# A minibinder against the coenzyme Q-binding protein COQ10

The starting design was a 63-residue minibinder that set two helices against its target, the coenzyme Q-binding protein COQ10 from Alphaproteobacteria. All structures and binding outcomes here were predicted by computer, not measured.

Target sequence: MHHFVEKKVLPYSDEQLFALVADVAKYPEFLPWCLGARVYGRKAGQFDADVIIGFKMFRERFTSRVTLEENRKVDVDYIKGPMKRLYNHWRFIPQENGHCLVDFEVDFEFSSRILNQVIGPLFGEACKRMMHAFEERATVLYGPA

Starting binder sequence: QSFDEEWDKLADDMKAKVKEKVDKEKDLSKKEEKEKFKKLMSPLIVFMMNIYIALRILYLPLQ

The binder's second helix made most of the contacts, lying among largely hydrophobic side chains from the target's strands and helices. Its first helix ran along the target from Ile114 to Phe134 and also reached target Trp33, Phe55 and Lys56. Each trial modified the best design so far, called the parent, and was compared with it.

## The second helix against the target's strands

Trial 1 put tryptophan in place of binder Leu58, and predicted binding was essentially unchanged. The leucine had rested against target Glu6, Lys8 and Val102, and the larger ring also reached Lys7, Phe104 and Met131. Losses elsewhere, including binder Trp7 against target Phe123, may have offset the added surface. Leucine stayed.

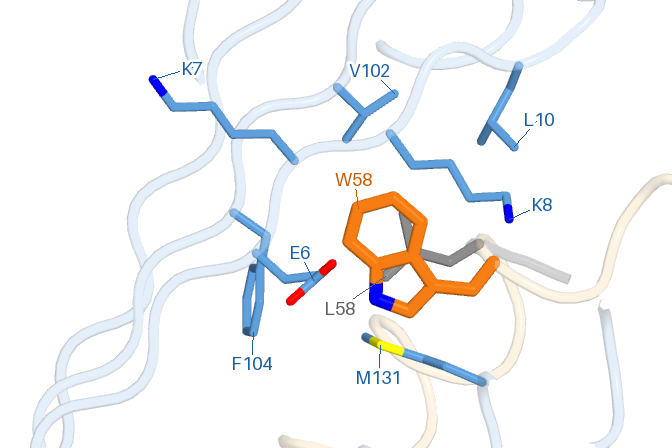
Tryptophan in place of binder Leu58, with the old side chain gray, the new one orange, and target residues including Glu6, Lys8, Val102 and Phe104 blue. Dashes in these pictures mark polar contacts in a single prediction; the text follows the consensus of the predictions, so the two can differ.

In trial 2, threonine in place of binder Ser42 and valine in place of Ile45 left computed binding about level. Threonine preserved the hydroxyl and its hydrogen bond to target Glu60, while valine still met target Ile53, Phe55 and Phe58 and added Glu60. These conservative substitutions did much the same work as the originals and were not kept.

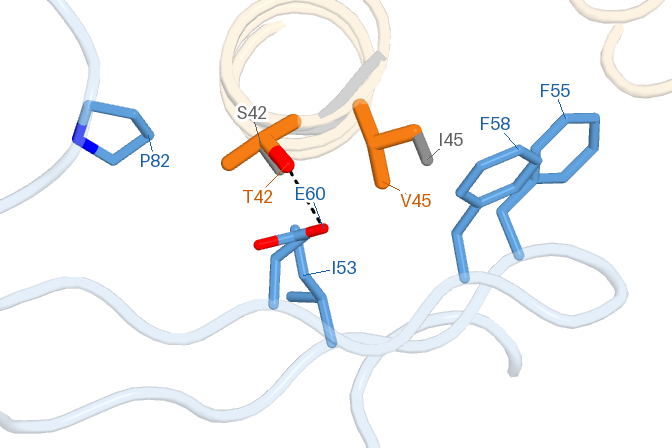
Threonine in place of binder Ser42 and valine in place of Ile45, with target Ile53, Phe55, Phe58, Glu60 and Pro82.

## The early turns of both helices

Trial 3 placed proline at binder Leu10, and predicted affinity decreased sharply. The leucine had lain against target Phe123 and Ala126, but the variant could not be placed reliably on the target. Proline lacks the backbone hydrogen that helical hydrogen bonding needs, so it probably disturbed the first helix as well as removing a hydrophobic contact. It was discarded.

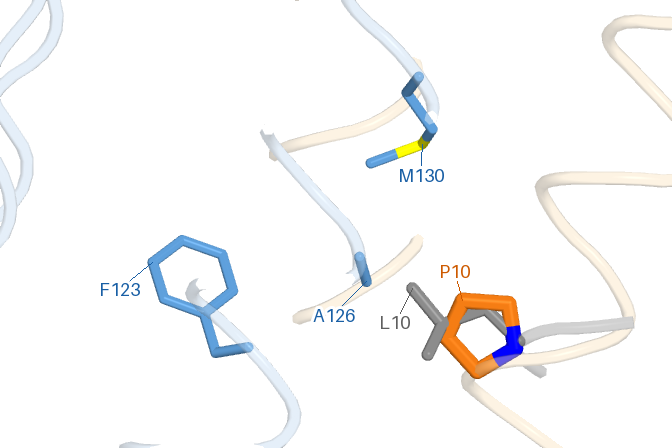
Proline in place of binder Leu10, with target Phe123, Ala126 and Met130.

With methionine in place of binder Phe3 and glutamate in place of Ser42, trial 4 made no clear difference to predicted binding. Methionine retained target Met130 and Phe134 and added Ala133. Glutamate gave up the hydrogen bond to target Glu60 and brought a like charge close to it. That should be unfavorable, but a new salt bridge from binder Asp13 to target Arg129, among other changes, may have compensated. The parent stood.

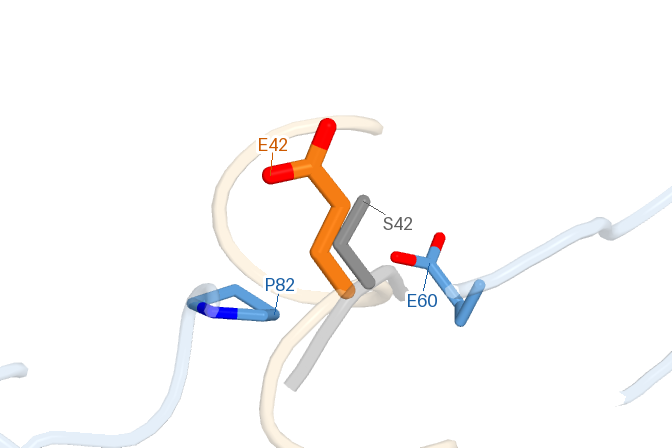
Glutamate in place of binder Ser42, with target Glu60 and Pro82.

Computed binding went down steeply in trial 5, which put arginine in place of binder Leu44. The leucine had touched target Ile119, and no trustworthy bound arrangement emerged for the variant. A long, charged side chain was probably costly to bury on this hydrophobic patch, and it was dropped.

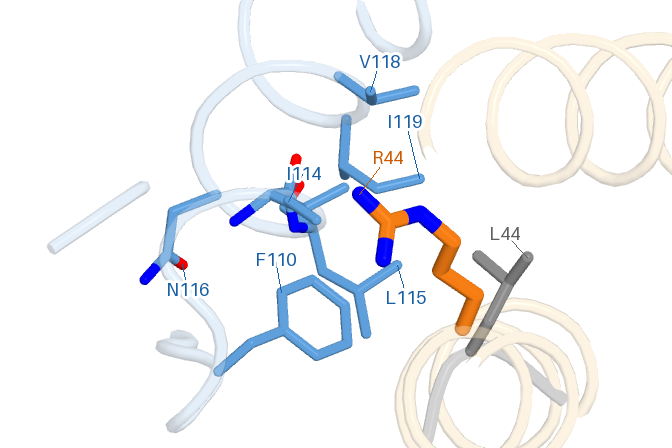
Arginine in place of binder Leu44, overlaid on the parent's pose, with target residues including Phe110, Leu115, Val118 and Ile119.

## Around target Phe55 and Trp90

Trial 6 combined tyrosine in place of binder Lys15 with isoleucine in place of Ala54, and predicted affinity held steady. The lysine had only grazed target Lys56 and Phe58, whereas tyrosine settled against both and Phe55. Isoleucine met the same target residues as alanine, Trp90 and Phe104. Binder Trp7 and Asp8 lost contact with target Trp33, perhaps cancelling any gain. Neither substitution was kept.

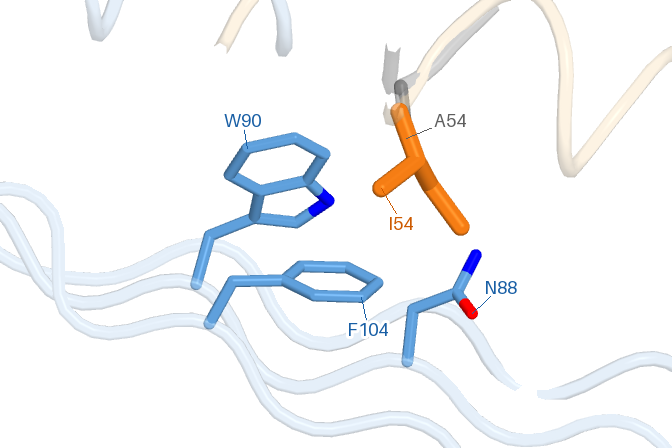
Isoleucine in place of binder Ala54, with target Asn88, Trp90 and Phe104.

Tryptophan in place of binder Lys15, tested alone in trial 7, left predicted binding about the same. The ring covered target Phe55, Lys56 and Phe58, but binder Lys17 and Lys21 parted from target Val118 and Ile114, respectively. An aromatic residue here seemed to redistribute contacts without a net benefit, and lysine remained.

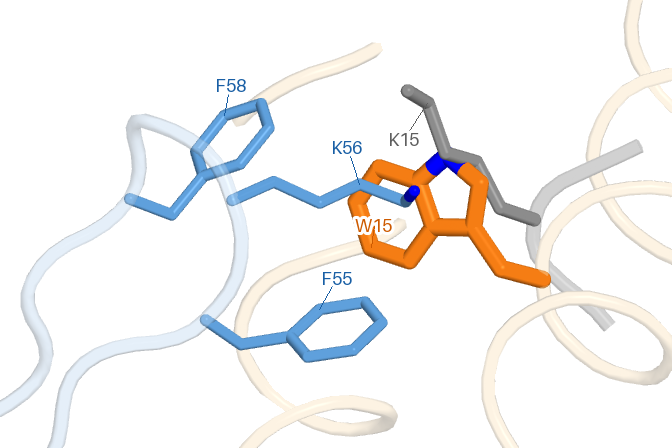
Tryptophan in place of binder Lys15, with target Phe55, Lys56 and Phe58.

Trial 8 put phenylalanine in place of binder Ala11, and predicted affinity increased greatly. Alanine had touched target Trp33 and Phe55; the new ring lay against Phe55 and Lys56. An aromatic neighbor and the hydrocarbon stem of a lysine plausibly offered more surface than a methyl group could cover.

The surroundings shifted too. Binder Met49 gained target Phe55 and binder Ile53 gained target Trp33, while binder Trp7 lost target Trp33, Phe123 and Met130. Some of the benefit may therefore have come from the helices settling differently. This design became the parent.

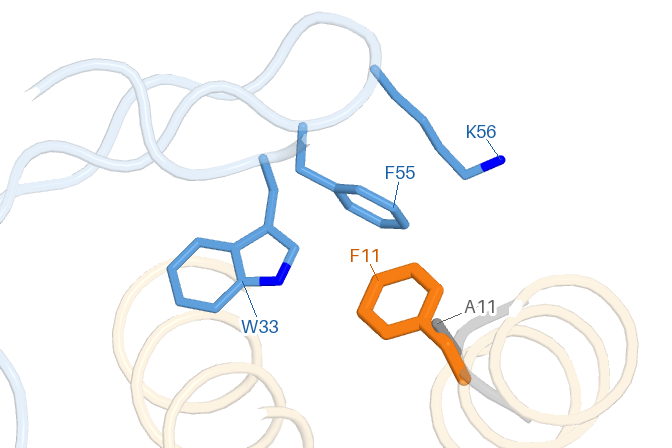
Phenylalanine in place of binder Ala11, with target Trp33, Phe55 and Lys56.

## The C-terminal turns of the second helix

In trial 9, tyrosine in place of binder Leu62 had no appreciable effect on computed binding. Both side chains lay against target Phe134, Glu135 and Ala138. The ring and hydroxyl found no new partner, and leucine was retained.

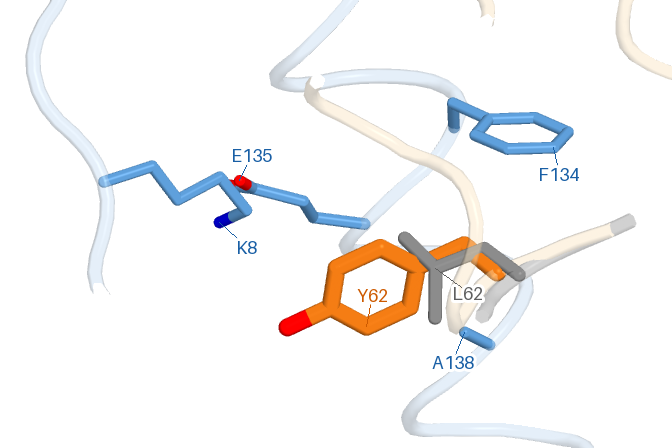
Tyrosine in place of binder Leu62, with target Lys8, Phe134, Glu135 and Ala138.

Trial 10, with leucine in place of binder Ile57 and isoleucine in place of Leu62, was predicted to impair binding. Position 57 kept target Trp90 but traded target Leu20 and Val21 for Leu10 and Leu17. Position 62 no longer held any consistent contact. These isomers differ only in branching, so shape probably mattered, although the cost could not be assigned to either site. Both were set aside.

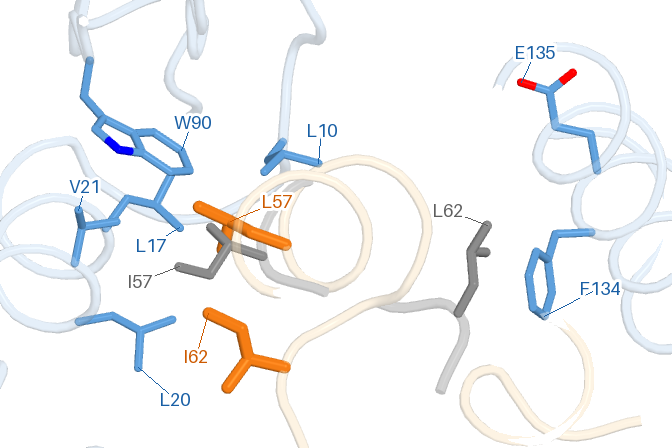
Leucine in place of binder Ile57 and isoleucine in place of Leu62, with target residues including Leu17, Leu20, Val21, Trp90 and Phe134.

## Beside target Lys56 and Leu115

Glutamate in place of binder Asp12 left predicted affinity much as it was in trial 11. The aspartate had formed a salt bridge with target Lys56 in the starting design but only brushed it in this parent. The longer glutamate restored the bridge. Such pairs often yield little because both charges must shed water, which may explain the result. Aspartate stayed.

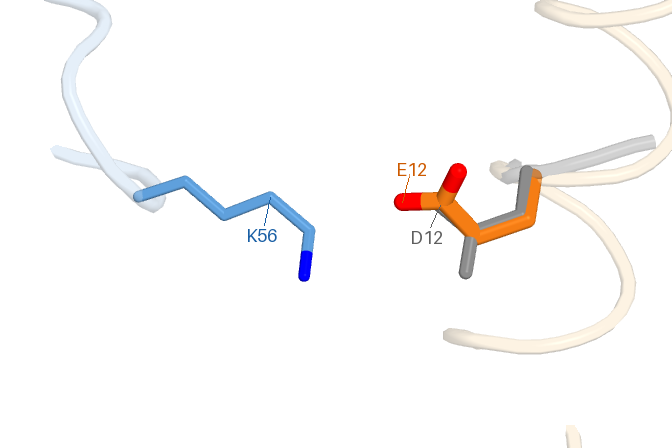
Glutamate in place of binder Asp12, with target Lys56.

Trial 12 put isoleucine in place of binder Leu44, and computed binding went down. Isoleucine kept target Ile119 and added Leu115, yet binder Val18 lost target Leu115 and Val118. Branching nearer the backbone may have upset the way both helices shared this patch. Taken with the arginine result, this suggested a need for leucine's shape as well as its hydrophobicity, and leucine remained.

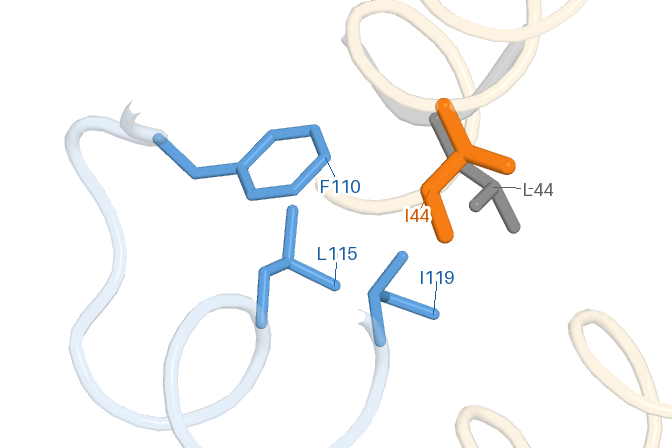
Isoleucine in place of binder Leu44, with target Phe110, Leu115 and Ile119.

With leucine in place of binder Gln1 and methionine in place of Pro43, predicted binding was reduced in trial 13. Position 1 lost its faint contact with target Phe134. Methionine met the same target residues as proline: Pro82, Met83, Phe110 and Leu115. These local contacts did not explain the decline, though binder Val18 again lost target Leu115, and binder Glu25 lost a salt bridge to target Arg113. The pair was not adopted.

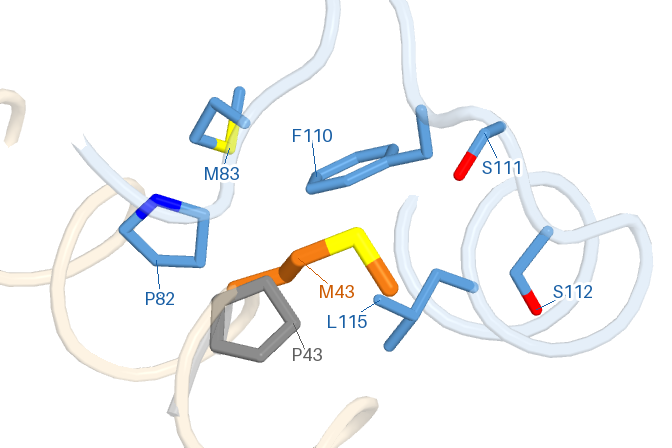
Methionine in place of binder Pro43, with target residues including Pro82, Met83, Phe110 and Leu115.

In trial 14, tryptophan in place of binder Leu40 decreased predicted affinity. Either side chain touched target Ile114 and Leu115, but with tryptophan, binder Val18 left target Leu115 and Val118, and the bridge from binder Glu25 to target Arg113 broke. The bulky ring may have crowded the first helix away. The parent was retained.

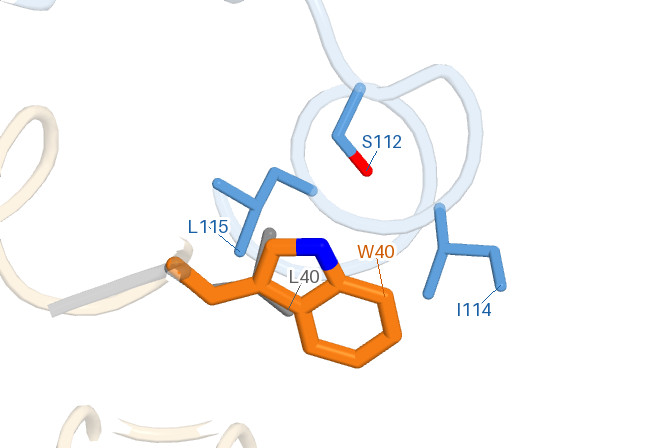
Tryptophan in place of binder Leu40, with target Ser112, Ile114 and Leu115.

## Along the hydrophobic faces of the helices

Trial 15 paired leucine in place of binder Phe11 with methionine in place of Val46, and computed binding went down. Leucine touched target Trp33 and Phe55, as alanine once had, and missed Lys56. Methionine exchanged target Glu60 for Leu86, while binder Asn50 lost target Phe62. Removal of the ring was a plausible cause given trial 8, but the longer side chain at 46 could also have contributed. Neither was carried forward.

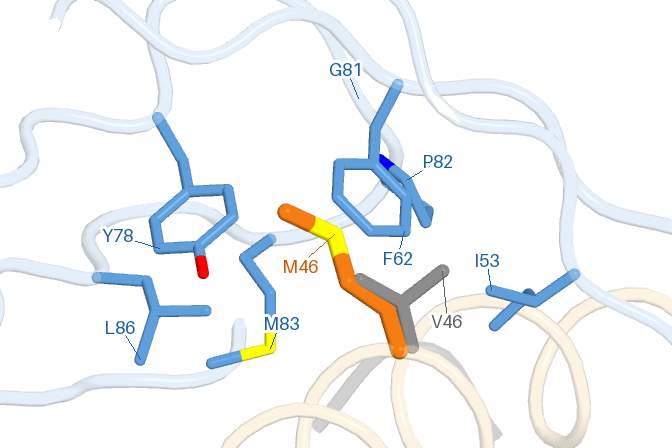
Methionine in place of binder Val46, with target residues including Phe62, Tyr78, Pro82, Met83 and Leu86.

Glycine in place of binder Ala54 and isoleucine in place of Tyr59, together in trial 16, were predicted to improve binding. Glycine only skimmed target Trp90 and Phe104, where alanine had rested. Isoleucine kept target Met131 but gave up Lys8, Phe134 and Glu135. These losses did not explain the gain. Smaller side chains may have let the binder reseat, since binder Trp7, Asp8 and Phe11 gained target Met130, Phe55 and Phe58, respectively. Neither substitution was tested alone, and both were kept.

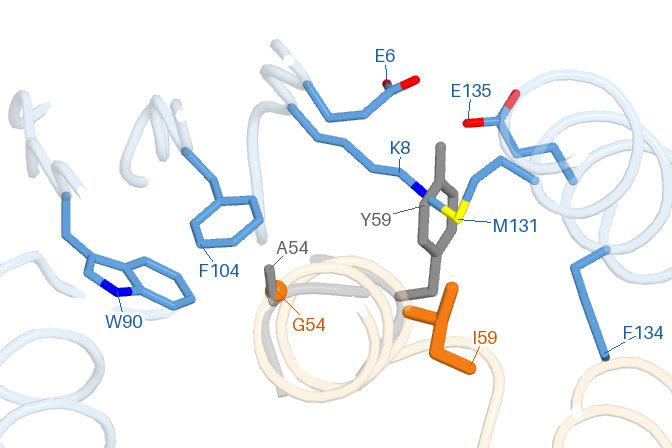
Glycine in place of binder Ala54 and isoleucine in place of Tyr59, with target residues including Lys8, Trp90, Phe104, Met131 and Phe134.

## The whole interface

The best design came from trial 16 and carried Phe11, Gly54 and Ile59. Its predicted binding was greatly improved over the start, and its interface was modelled with confidence.

Final binder sequence: QSFDEEWDKLFDDMKAKVKEKVDKEKDLSKKEEKEKFKKLMSPLIVFMMNIYIGLRILILPLQ

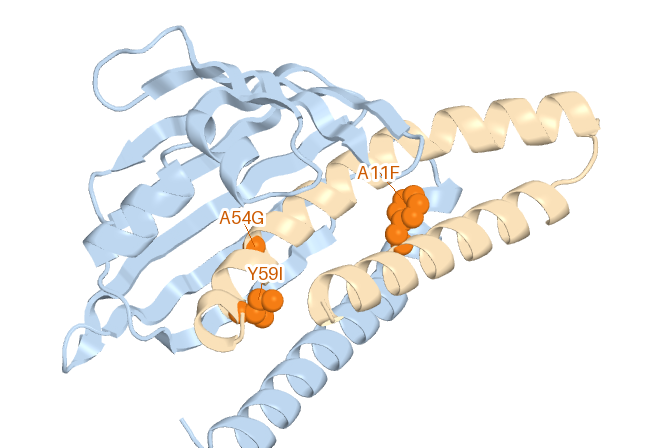
The final complex, with the target pale blue, the binder pale orange, and side chains that differ from the start as orange spheres.

The predictions favored a broad hydrophobic face on the binder's second helix, including Leu40, Pro43, Leu44, Val46, Ile57 and Leu62. Binder Phe47, Met49, Ile51 and Leu55 also carried the modelled interface but were never varied. On the first helix, the predictions favored keeping Leu10 against target Phe123 and, most clearly, placing phenylalanine at position 11 beside target Phe55. Leucine was preferred at binder positions 40 and 44, and glycine at 54 with isoleucine at 59 was favored as a pair.

They disfavored proline at binder position 10, arginine or branching near the backbone at 44, and a bulky ring at 40, along with the paired substitutions at 57 and 62, 1 and 43, and 11 and 46. Aromatic rings at 15, 58 and 62 and a restored salt bridge at 12 brought no clear predicted gain. Added contact alone was thus a poor guide, and the predictions appeared to favor side chains that let both helices sit against the target together.